# Mutational analysis of a minibinder against an Arabidopsis ENTH domain

The target is the ENTH domain of the putative clathrin assembly protein At1g03050 from Arabidopsis thaliana.

Target sequence: GRSASLSELDVAIVKATRHEEFPAEEKYIREILSLTSYSRSYINACVSTLSRRLNKTKCWTVALKTLILIQRLLGEGDQAYEQEIFFATRRGTRLLNMSDFRDVSRSNSWDYSAFVRTYALYLDERLDFRMQARHGK

Starting binder sequence: SRIAELERKLVKEFMVLISGDSSQATSLDLRPGAPPAPPPLAEIVLNVVKDKVFDSDDPDVVKFAADELRKFKKQTKSQDVKDLIDEILALV

All structures and binding changes are computed rather than measured, reflecting how a predictive model rates each variant's interface.

## Phenylalanine in place of Val45

In the starting binder, the first template, Val45 of helix 3 rests against target Trp60, Tyr112 and Phe115. With phenylalanine in its place, predicted affinity falls sharply. The ring finds no stable partner and the binder shifts on the target, suggesting that this aromatic patch lacks room for it.

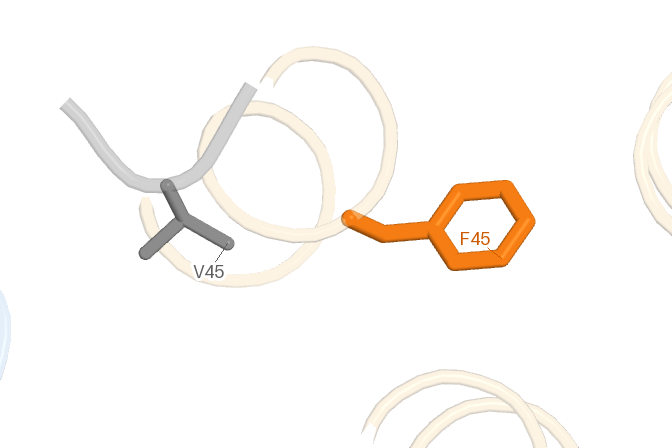
Phenylalanine (orange) in place of Val45 (gray), with the old binder overlaid on the new pose and no target residue (otherwise blue) near enough to show. These views use one predicted model apiece and draw its polar contacts as dashes; some don't hold up in repeat predictions, and the text doesn't count them.

## Arginine in place of Val48

Val48, one turn along, touches target Ile68, Phe115 and Tyr119. For modelled binding, arginine here is harmful. It meets target Pro23 and Ile68 and hydrogen-bonds to the Phe22 backbone, but leaves both aromatic rings. Lost hydrophobic packing is the likely cost, perhaps compounded by repulsion from nearby target Lys65.

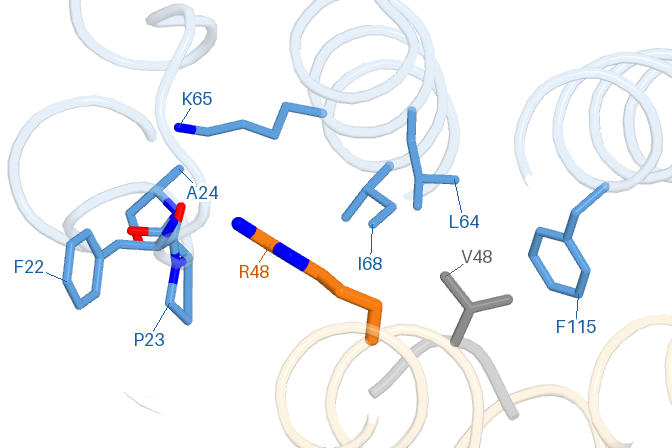
Arginine in place of Val48, with target residues including Phe22, Pro23, Lys65, Ile68 and Phe115.

## Histidine in place of Asn47

Asn47 of helix 3 only grazes target Pro23. Applied to the template, histidine here is predicted to be neutral for binding. Its ring lies against target Pro23 and Ile68, apparently adding little, and the mutation is not kept.

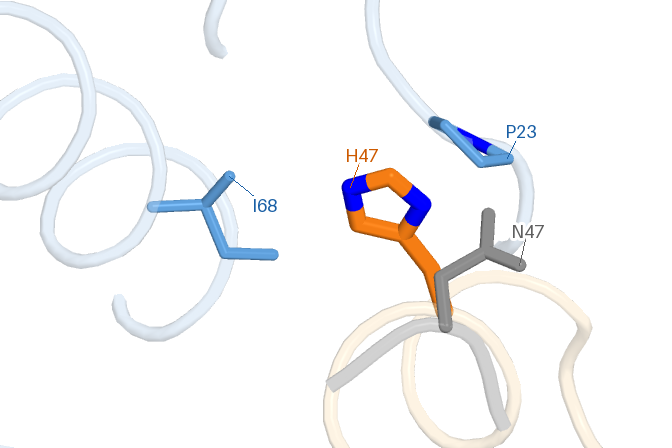
Histidine in place of Asn47, with target Pro23 and Ile68.

## Methionine in place of Val48

This candidate puts methionine where Val48 meets target Ile68, Phe115 and Tyr119. The binder's computed affinity falls. Methionine lies instead against target Glu21, Phe22, Thr61, Leu64 and Lys65. Since it abandons the aromatic rings as arginine does, side-chain length probably matters here, beyond any effect of charge.

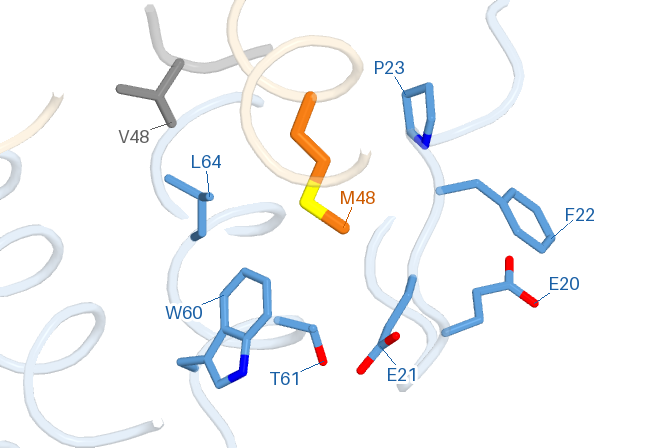
Methionine in place of Val48, with the old binder overlaid on the new pose and target residues including Glu21, Phe22, Thr61 and Leu64.

## Isoleucine in place of Leu17

Leu17 of helix 1 contacts target Asp111, Tyr112 and Phe115. For predicted binding, isoleucine here is harmful. It keeps all three partners, so these contacts do not explain the loss. Branching at the beta carbon may alter how the helix sits, as binder Ile3 loses target Glu125 and Phe129.

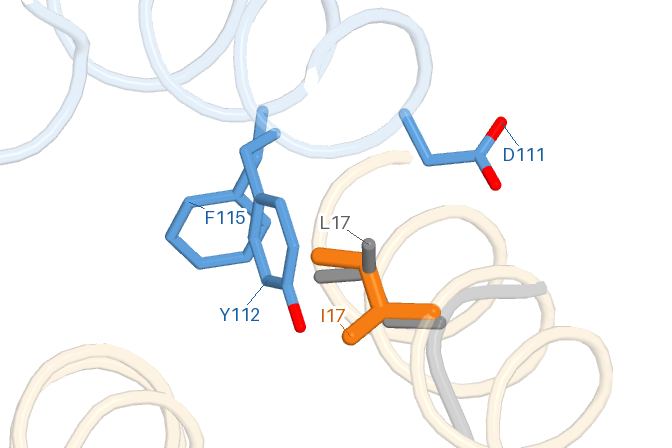
Isoleucine in place of Leu17, with target Asp111, Tyr112 and Phe115.

## Valine in place of Leu17

Valine shortens the same leucine, which spans target Asp111, Tyr112 and Phe115. The mutation is predicted to be detrimental to binding. Valine no longer reaches target Phe115. Both replacements are beta-branched, suggesting that leucine's shape or greater helix propensity suits this position.

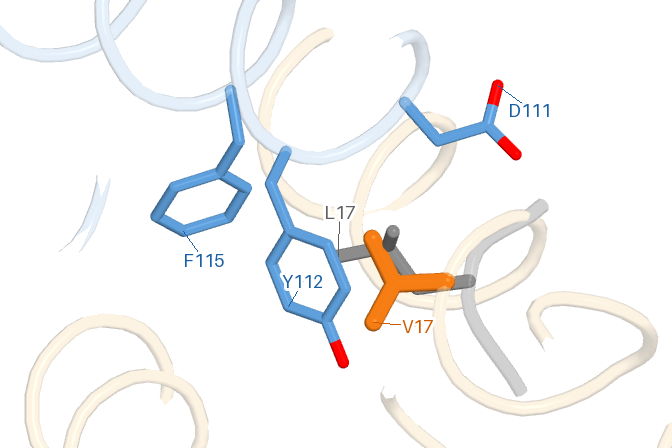
Valine in place of Leu17, with target Asp111, Tyr112 and Phe115.

## Valine in place of Leu41

Leu41, near the start of helix 3, makes only glancing contact with target Tyr112. With valine in its place, predicted affinity rises, and this candidate becomes the template. Valine settles against that tyrosine, while the backbones of binder Ala42 and Ile44 gain hydrogen bonds to target Tyr112 and Glu21, respectively. The smaller side chain probably lets this end of the helix seat more closely, outweighing a lost hydrogen bond between binder Glu7 and target Tyr122.

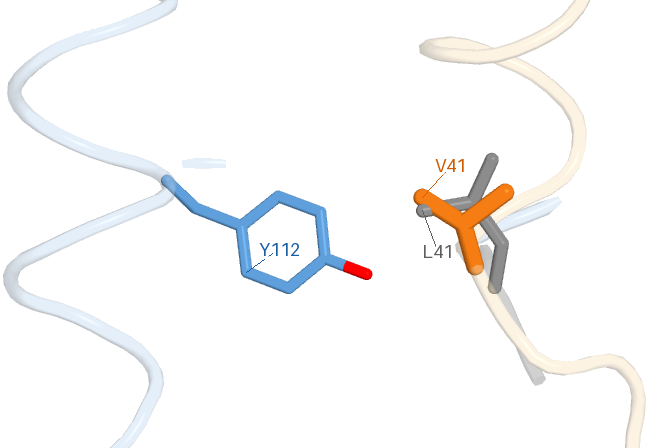
Valine in place of Leu41, with target Tyr112.

## Tyrosine in place of Ala42

The neighbouring Ala42 now sits against target Glu21, Trp60 and Tyr112. For modelled binding, tyrosine here is very harmful. It holds no lasting contact, and binder Glu43 loses target Glu21 and Phe22. The bulky ring probably cannot fit where a methyl group allows close approach to the target loop.

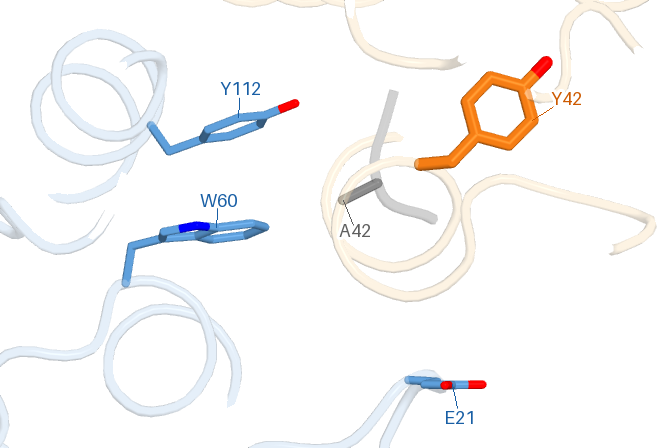
Tyrosine in place of Ala42, with target Glu21, Trp60 and Tyr112.

## Isoleucine in place of Lys52

Lys52 of helix 3 lies against target Gln71 and Tyr122. Isoleucine here is predicted to be slightly beneficial for binding and is carried forward. It touches only target Tyr122, to which binder Glu7 regains its hydrogen bond. A compact nonpolar group may suit this ring better than a flexible, charged one.

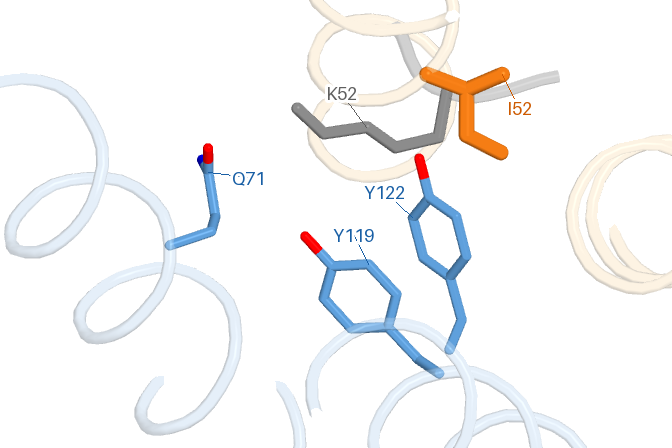
Isoleucine in place of Lys52, with target Gln71, Tyr119 and Tyr122.

## Threonine in place of Arg31

Arg31, in a binder loop, touches target Trp110 and hydrogen-bonds through its backbone to target Asp111. With threonine substituted, expected affinity holds steady, and the template is unchanged. Threonine has no persistent partner, which suggests that these loop contacts contribute little.

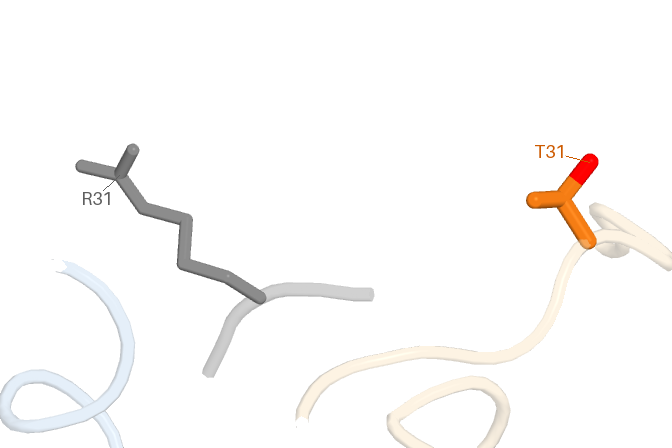
Threonine in place of Arg31, with the old binder overlaid on the new pose and no target residue near enough to show.

## Asparagine in place of Asp51

Asp51 of helix 3 touches target Gln71, hydrogen-bonds to Tyr119 and forms a salt bridge with Arg126. For computed binding, asparagine here is inconsequential and is not adopted. The amide loses the salt bridge but keeps the bond to target Tyr119, and the residue gains hydrogen bonds with target Ile68 and Gln71, plausibly an even trade.

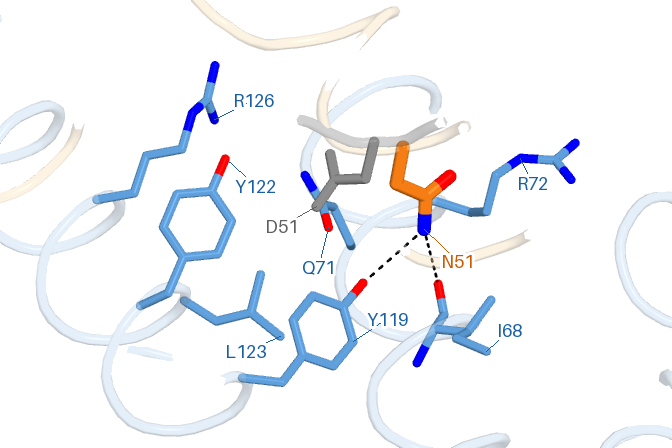
Asparagine in place of Asp51, with target residues including Ile68, Gln71, Tyr119 and Arg126.

## Arginine in place of Phe54

Phe54 of helix 3 has no consistent contact with the target. Arginine here is predicted to be neutral for binding, so the template keeps phenylalanine. A hydrogen bond to target Gln71 appears, but at the interface's edge it probably gains little over bonding to water.

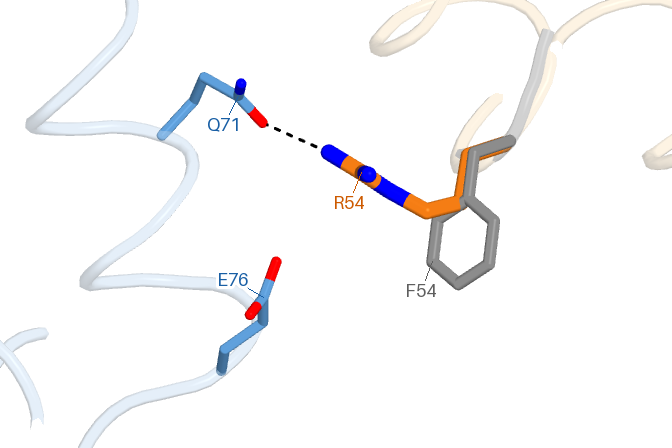
Arginine in place of Phe54, with target Gln71 and Glu76.

## Leucine in place of Asp51

Leucine replaces the aspartate that engages target Gln71, Tyr119 and Arg126. Predicted affinity holds steady, and the template stands. Leucine rests on target Gln71 and Arg72 with neither the hydrogen bond nor the salt bridge, implying that these polar links are replaceable.

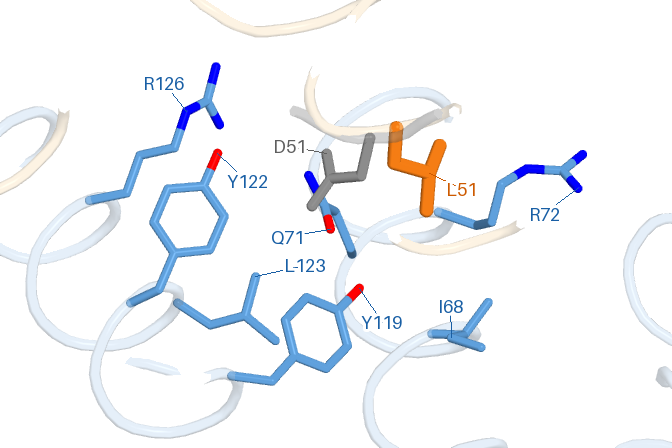
Leucine in place of Asp51, with target residues including Gln71, Arg72, Tyr119 and Arg126.

## Methionine in place of Glu13

Glu13 of helix 1 contacts target Phe115 and Thr118, hydrogen-bonding to the latter. For modelled binding, methionine here is slightly beneficial, and it joins the template. It gives up the hydrogen bond but covers target Ala114 as well as both earlier partners. This largely nonpolar patch probably prefers a side chain with no charge to bury.

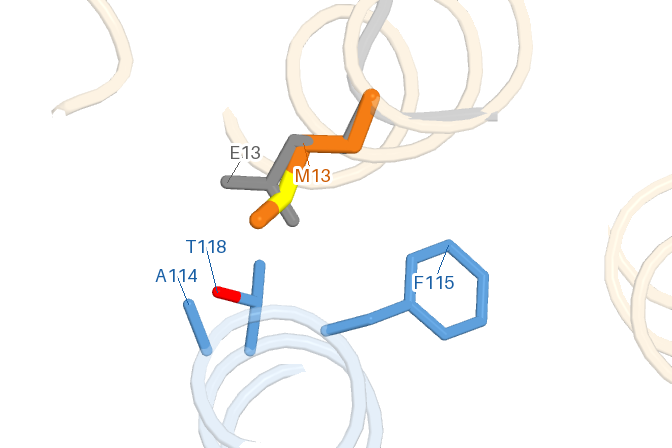
Methionine in place of Glu13, with target Ala114, Phe115 and Thr118.

## Asparagine in place of Asp51, with Met13 present

In the updated template, Asp51 still engages target Gln71, Tyr119 and Arg126. Asparagine is again predicted to be neutral for binding and is not retained. It keeps target Gln71 and Tyr119, and a hydrogen bond to the target's Ile68 backbone may offset the lost salt bridge.

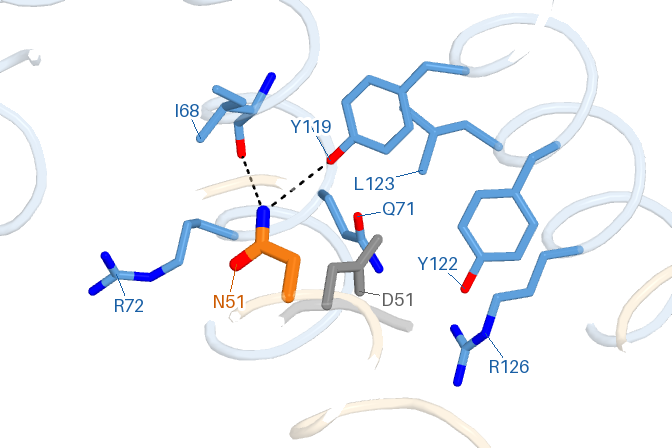
Asparagine in place of Asp51, with target residues including Ile68, Gln71, Tyr119 and Arg126.

## Valine in place of Ile44

Ile44 of helix 3 nestles against target Glu21, Phe22, Pro23 and Leu64. With valine in its place, computed affinity is essentially unchanged, and the template keeps isoleucine. Valine retains all but target Glu21, so the nonpolar contacts seem sufficient.

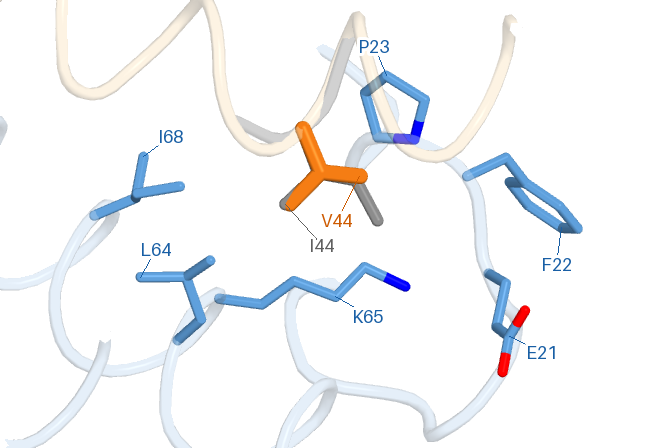
Valine in place of Ile44, with target residues including Glu21, Phe22, Pro23 and Leu64.

## Phenylalanine in place of Asn47

Asn47 touches target Ile68 in the current template. For predicted binding, phenylalanine here is inconsequential and is not adopted. Like histidine, it reaches target Pro23 and Ile68, again suggesting that extra coverage here adds little.

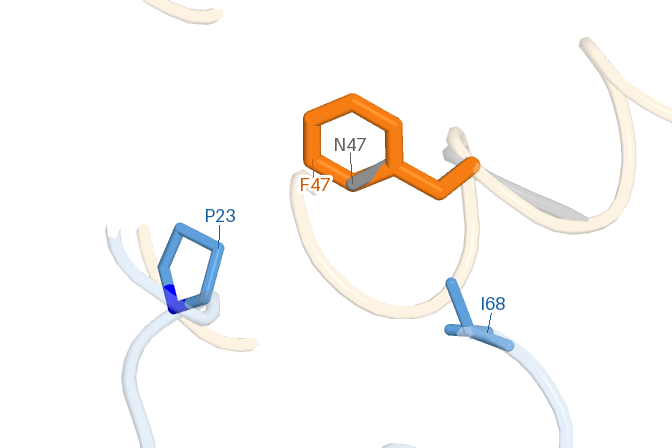
Phenylalanine in place of Asn47, with target Pro23 and Ile68.

## The combined mutations and the target's preferences

The best design carries valine in place of Leu41, isoleucine in place of Lys52 and methionine in place of Glu13. It is predicted to bind far better than the starting binder, and its interface is modelled with confidence.

Final binder sequence: SRIAELERKLVKMFMVLISGDSSQATSLDLRPGAPPAPPPVAEIVLNVVKDIVFDSDDPDVVKFAADELRKFKKQTKSQDVKDLIDEILALV

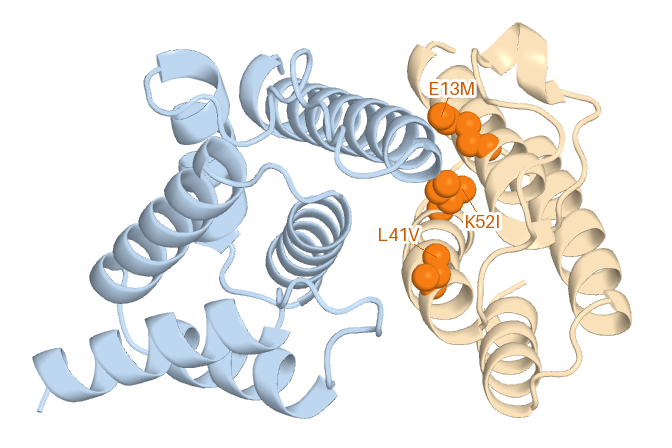
The final complex, with the target pale blue, the binder pale orange and the mutated side chains as orange spheres.

The predictions favor two binder helices presenting nonpolar side chains to target Tyr112, Phe115, Tyr119 and Tyr122. On helix 1, Ile3, Leu6, Leu10, Met13 and Leu17 form this face, although the first three are not varied here. Leucine is preferred to beta-branched residues at position 17, and methionine slightly to glutamate at 13.

On helix 3, they favor compact hydrophobic residues: valine at 41, 45 and 48, alanine at 42, isoleucine or valine at 44 and, narrowly, isoleucine at 52. Binder positions 31, 47, 51 and 54 tolerate the replacements tried, and added hydrogen bonds there bring no predicted gain. The changes to avoid, by these predictions, are long side chains at 48 and, above all, aromatic rings at 42 or 45, where the helix approaches target Trp60 and Tyr112.